Engineer: How does a small binder grip a surface that mixes water-loving carboxylates with greasy leucines? The target is an Spx/MgsR family RNA polymerase-binding regulatory protein from Gammaproteobacteria.

Target sequence: MLLVYGISNCDTVAAARQWLQERGIAHEFHDLRKEHVDAHTIERWLEELGRERLINKSSATWRTLDRTQREQVDQGNPVPVILANPTLIRRPVLVGDDLLHSGFSKADYENLFPRT

Starting minibinder, 72 residues: PSPEREAAMERRLRELEAFAERYEMPPIASKLLHNRQKWRFRESGDADAAYRETMESMERFARRLMLARARQ

Predicted complex (target, then binder):
Amino acid sequence: MLLVYGISNCDTVAAARQWLQERGIAHEFHDLRKEHVDAHTIERWLEELGRERLINKSSATWRTLDRTQREQVDQGNPVPVILANPTLIRRPVLVGDDLLHSGFSKADYENLFPRT
Amino acid sequence: PSPEREAAMERRLRELEAFAERYEMPPIASKLLHNRQKWRFRESGDADAAYRETMESMERFARRLMLARARQ
């Protein structure tokens, strides 16, 4: 089962879900604001995706952080800041049996889901 | 992890890279599986078990890729 983590009113998440639906790829949606994503899961995502892929510094959420929080993300352990501010996560996050990916582009998804 | 365990992990990572190159896997897919190998190793400390699980995933992906290419 493919899981899609995101925010329900996010245009990029909607575009990703539409792409999956058009290809007949079933998935479950998990809202990052409503469903607790624990510290172990964030640690796994950081390790597998990398800090630069997972953390969206172009987000409005990033601009709301104070200097101490930004320094913690850049120079320390980002996990507590991400847990408290889940909209820092570059959305959607795809989680499947052989898959972990953050963000959406048609080119990336074509490569992740080869047509059979 | 000990130097011996790190060396074992590095050997296994090189084997995964060779597989990805042989099957011309898209860089995004091969990087995903490479990083998954590293995470599995960090979690278990067992490079051989991490390798087996990751190689099974790579083989499944390669099979889908070959089927997709055959339909072109």

Analyst: Every structure and binding verdict here is computed, not measured. Each variant is compared with the parent, the best design so far. We begin with one that has no reliable pose on the target.

Engineer: What do R60M and A68L, in binder helix 3, do to binding?

Analyst: Predicted binding weakens. The edits remove a charge and add hydrophobic bulk, but neither design docks convincingly, so contacts cannot say why.

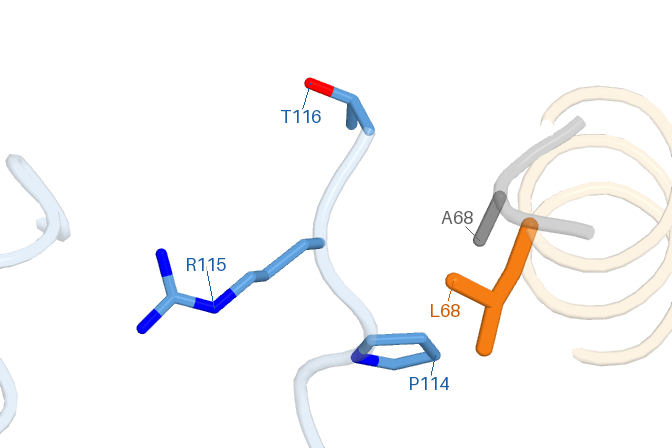
A68L beside target P114, R115 and T116, with the old side chain gray, the new one orange and target residues blue. Dashes in these pictures mark polar contacts in a single prediction; some don't hold up in repeat predictions, and the text doesn't count them.

Engineer: Does binding drop with R36N in helix 2 and R60I?

Analyst: Yes, it is predicted to drop. Neutral residues replace both arginines, and there is still no dependable pose to interpret.

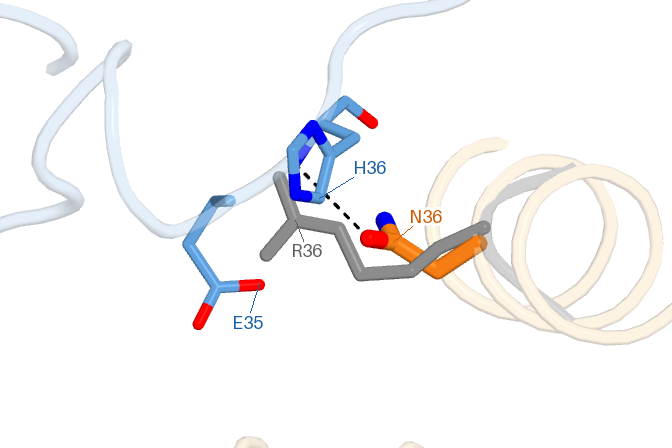
R36N near target E35 and H36, with the old binder laid onto the new pose.

Engineer: Is the W39R, R64N, L65F variant stronger or weaker?

Analyst: Weaker, as modelled. Helix 2 gains a charge and helix 3 loses one, but the placement stays uncertain, and no single edit can be blamed.

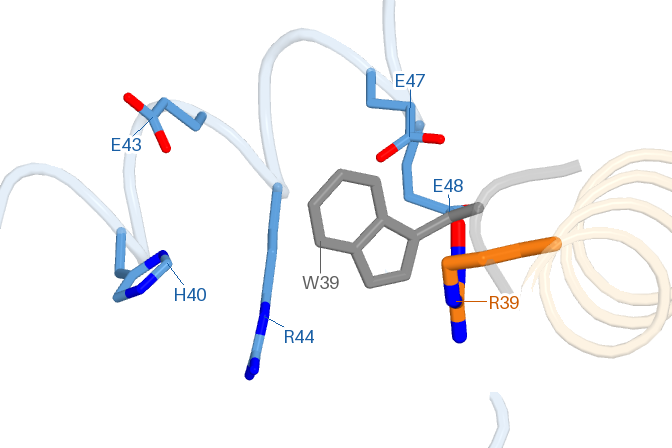
W39R with target H40, E43, R44, E47 and E48.

Engineer: What follows from E43S and R60E?

Analyst: Weaker predicted binding. Helix 2 sheds an acid and helix 3 gains one, again without a trustworthy pose. The starting design remains the parent.

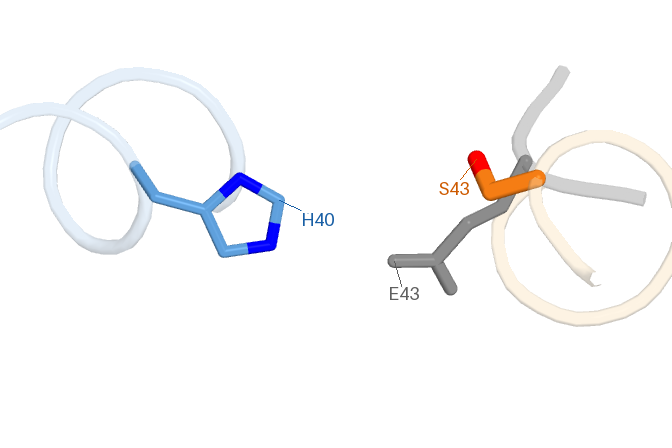
E43S near target H40.

Engineer: Does pairing W39R with E59R lower binding?

Analyst: No, predicted binding rises, and a credible pose appears. Binder R39 lies against target R44, E47 and E48, forming a salt bridge to E48 that tryptophan could not make. The acids plausibly offset the like charge of R44. Binder R59 has no lasting contact, though its charge may suit an acidic site. W39R also appeared in a losing variant, so its companions matter. Both edits carry forward.

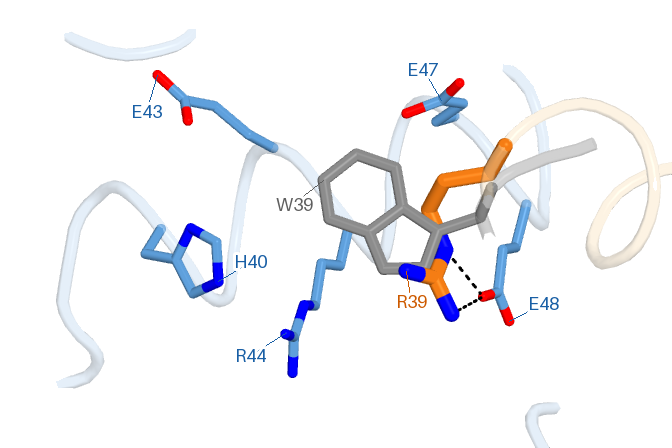
W39R among target H40, E43, R44, E47 and E48.

Engineer: Is R42H with R64Y stronger or weaker than this parent?

Analyst: Far weaker in the prediction, with no reliable pose. In the parent, binder R42 forms a salt bridge with target E47, while R64 grazes target L112, P114 and T116. A shorter, mostly neutral histidine would struggle to keep that bridge, though the tyrosine may also contribute.

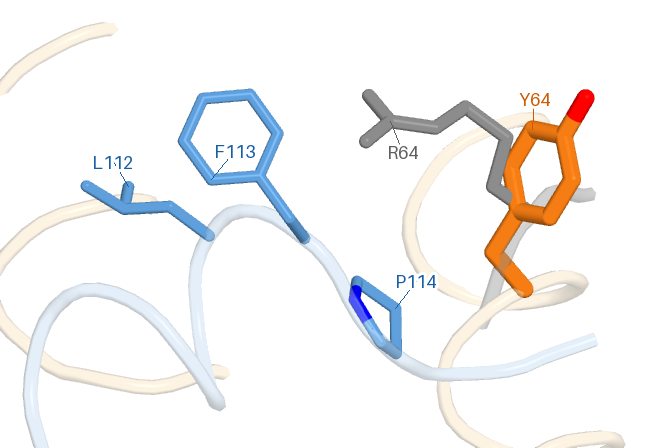
R64Y beside target L112, F113 and P114.

Engineer: How do I28H and R64L affect binding?

Analyst: Computed binding falls sharply, and the pose becomes uncertain. Binder I28, in helix 2, rests on target H101, D108 and L112, where a polar ring may fit poorly. This loss and the previous one both remove R64, so it may matter more than its light contact suggests.

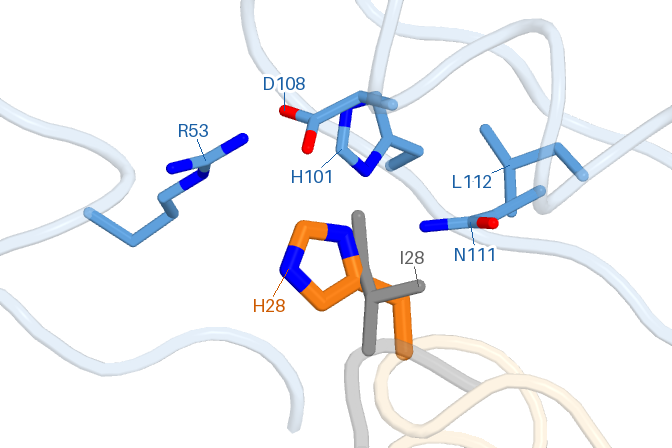
I28H with target R53, H101, D108, N111 and L112.

Engineer: Does binding go down with E56R and S57D in helix 3?

Analyst: No, it is predicted to rise greatly, and both edits are kept. Binder R56, like the glutamate before it, makes no steady contact. D57 still touches target D98 but loses serine's hydrogen bond. Binder R42 now packs against target E47, and R60 against D97 and D98, although R60's salt bridge to D98 and binder R71's hydrogen bond to the target T116 backbone disappear. These exchanges do not clearly explain so large a gain.

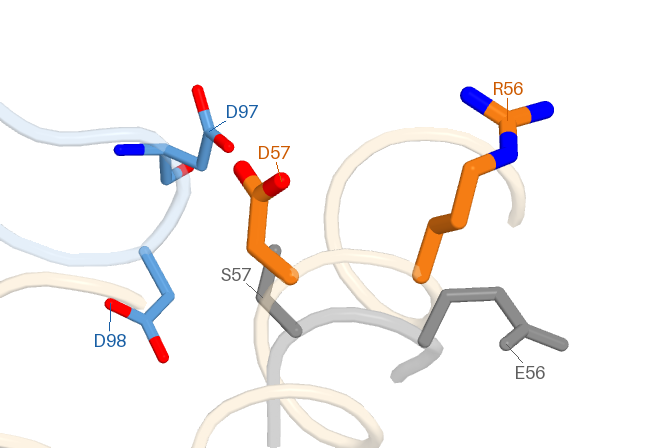
S57D and E56R, shown with target D97 and D98.

Engineer: Stronger or weaker with E10R and L67R?

Analyst: Neither; predicted binding is about equal, so the parent stays. These positions, in helices 1 and 3, make no sustained target contact before or after. Extra positive charge is evidently no guarantee of improvement.

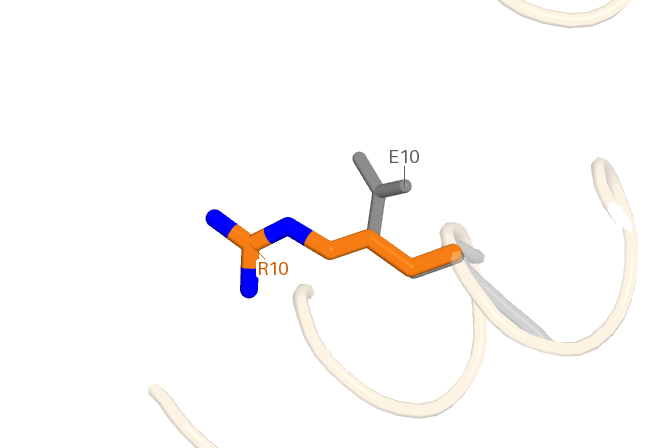
E10R, with no target residue close enough to draw.

Engineer: What is the effect of H34F with the reversal D57S?

Analyst: Predicted binding barely changes, and neither edit is kept. Binder position 34 stays out of contact. S57 and R60 regain their polar bonds to target D98, and binder R36 bonds to the target D97 backbone, while the new packing by R42 and R60 goes. Aspartate at 57 thus seems dispensable, hinting that E56R drove the earlier gain, though H34F clouds the comparison.

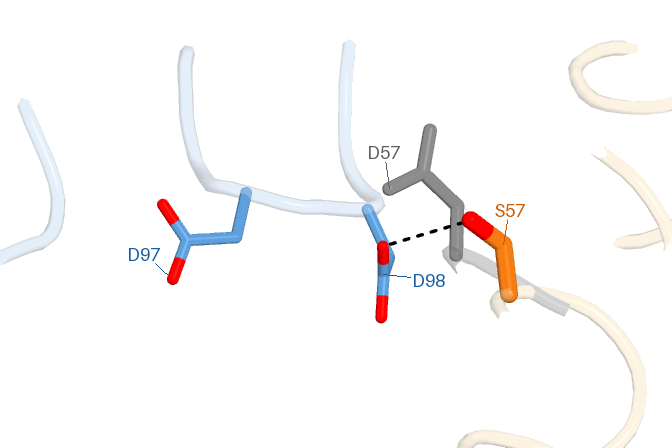
D57S beside target D97 and D98.

Engineer: Do L32F, R36Q and F61L reduce binding?

Analyst: Yes, steeply in the model, leaving no convincing pose. In the parent, binder L32 sits on target E48, L99 and L100, and R36 forms a salt bridge with E48. Binder F61 covers target D98, L112 and P114, with a backbone hydrogen bond to D98. Altered hydrophobic shapes and the missing charge could each be responsible.

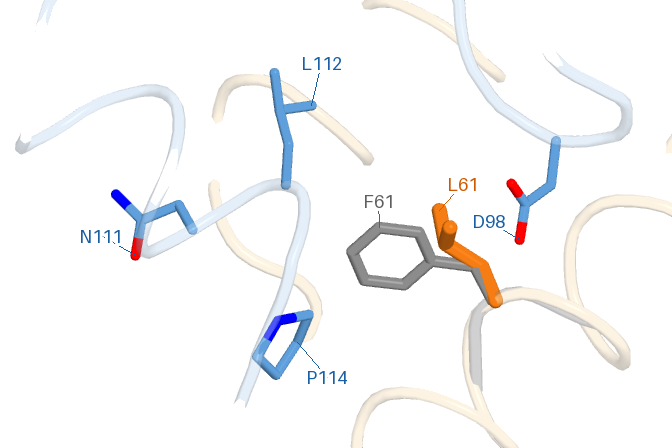
F61L with target D98, N111, L112 and P114, the variant laid onto the earlier design's pose.

Engineer: Which describes R60E with R71K, stronger or weaker?

Analyst: Much weaker, by prediction. Binder R60 lay against target D97 and D98, and R71 against T116; neither replacement holds a contact. The binder shifts, with L32 leaving target L99 and L100 while binder N35 and R36 move onto D98. Repulsion between the new glutamate and those aspartates is a likely contributor, though R71K is not separated out.

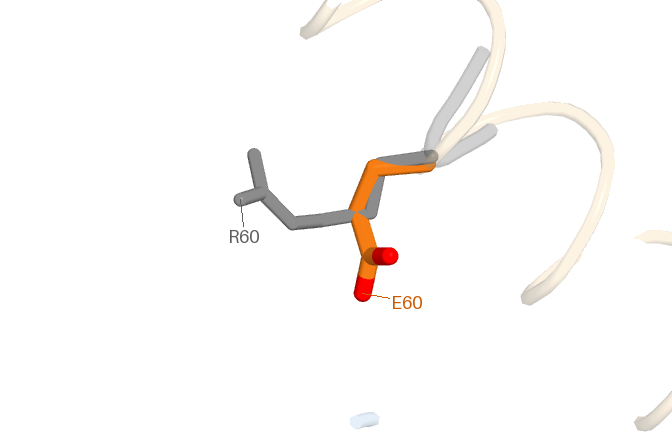
R60E with the old binder laid onto the new pose, and no target residue near enough to draw.

Engineer: What happens with R39Y and R71I?

Analyst: Predicted binding becomes far weaker. Binder Y39 still touches target R44 and E47 and adds a hydrogen bond to H40, but the E48 salt bridge is gone. Binder I71 keeps the contact with target T116, while F61 leaves P114. The lost bridge is a reasonable suspect, although this variant, like the previous one, also removes R71.

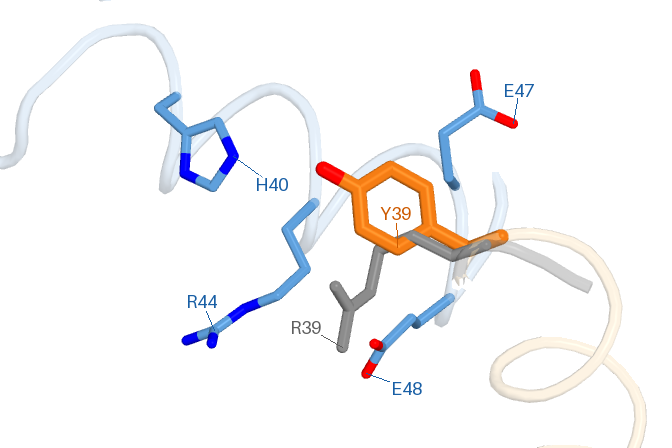
R39Y with target H40, R44, E47 and E48.

Engineer: Does binding fall with I28M and L32I?

Analyst: Yes, the predicted fall is large, and the pose is no longer dependable. Binder I28 and L32 lay along the target strand carrying L99, L100 and H101. Both replacements are hydrophobic, so shape probably matters: methionine is unbranched, and isoleucine branches closer to the backbone than leucine.

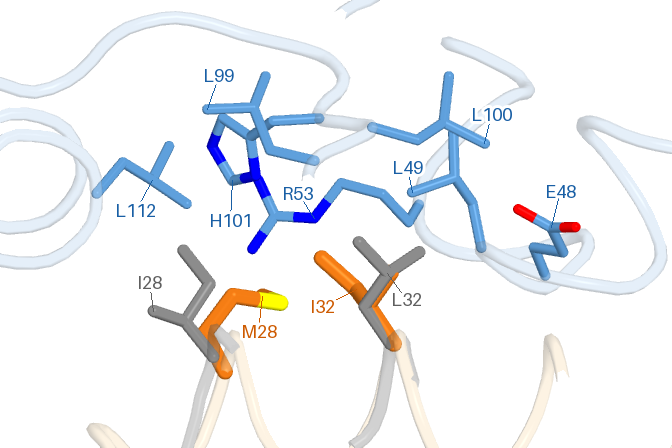
I28M and L32I with target E48, L49, R53, L99, L100, H101 and L112, the variant laid onto the earlier design's pose.

Engineer: Is the R14A, L33F, L67R variant stronger or weaker?

Analyst: Stronger, as computed, and it becomes the parent. Binder L33 only brushed target D98, whereas the larger F33 packs against it. Binder R60 gains a salt bridge to target D97, though D57 leaves D98 and F61 leaves P114. Binder positions 14 and 67 stay out of contact, and L67R was in a neutral pair earlier, so L33F is the likeliest contributor, without being isolated.

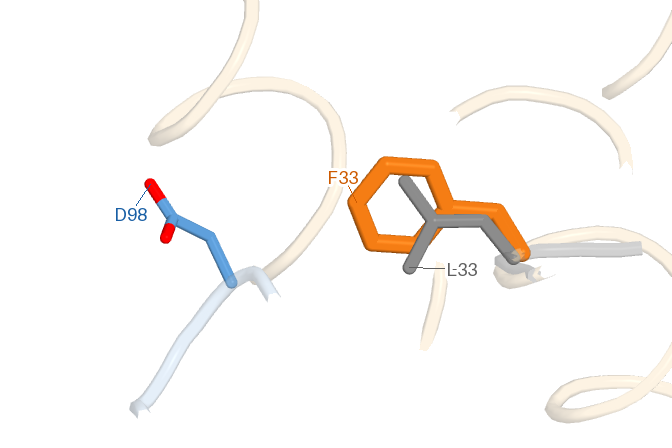
L33F beside target D98.

Engineer: What do L32I and F61T do?

Analyst: They weaken predicted binding severely, and no reliable pose remains. Binder L32 was on target E48, L99 and L100, and F61 on D98 and L112. Small, polar threonine probably cannot replace the ring's coverage, and isoleucine may again fit badly. Neither edit is kept.

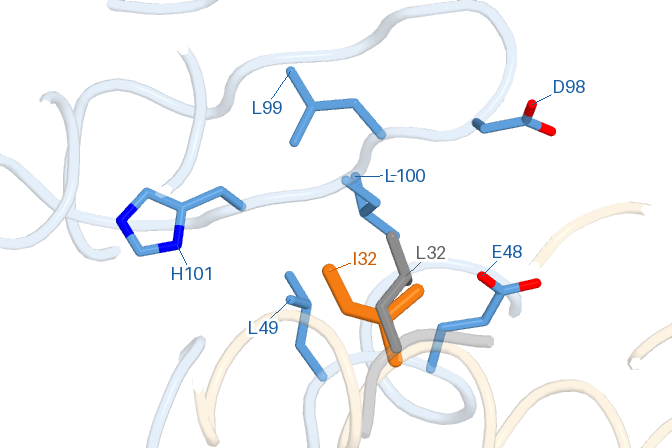
L32I with target E48, L49, D98, L99, L100 and H101.

Engineer: Which design is best overall?

Analyst: The one carrying R14A, L33F, W39R, E56R, S57D, E59R and L67R. Its modelled interface is confident, and its predicted binding is far better than at the start.

Best design: PSPEREAAMERRLAELEAFAERYEMPPIASKLFHNRQKRRFRESGDADAAYRETMRDMRRFARRLMRARARQ

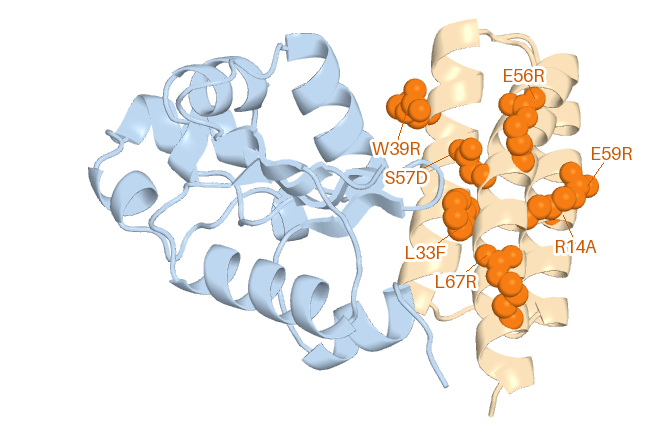
The whole final complex, target pale blue and binder pale orange, with side chains changed from the start as orange spheres.

Engineer: So what does this target want from a binder?

Analyst: The predictions favor arginines at its acids: binder R36 and R39 at target E48, R42 at E47, R60 at D97, and R64, which in the best design forms a salt bridge with D98. They also favor well-fitted hydrophobic side chains, with binder I28 and L32 over target L99, L100, H101 and L112, F33 against D98, and F61 on D98 and L112. Binder L65, A68 and R71 follow the target loop from P114 to T116.

The predictions argue against an acid at binder position 60, removing the interface arginines, or reshaping positions 28, 32 and 61, even conservatively. Since the edits came in groups, that evidence is firmer for the pattern than for any single residue.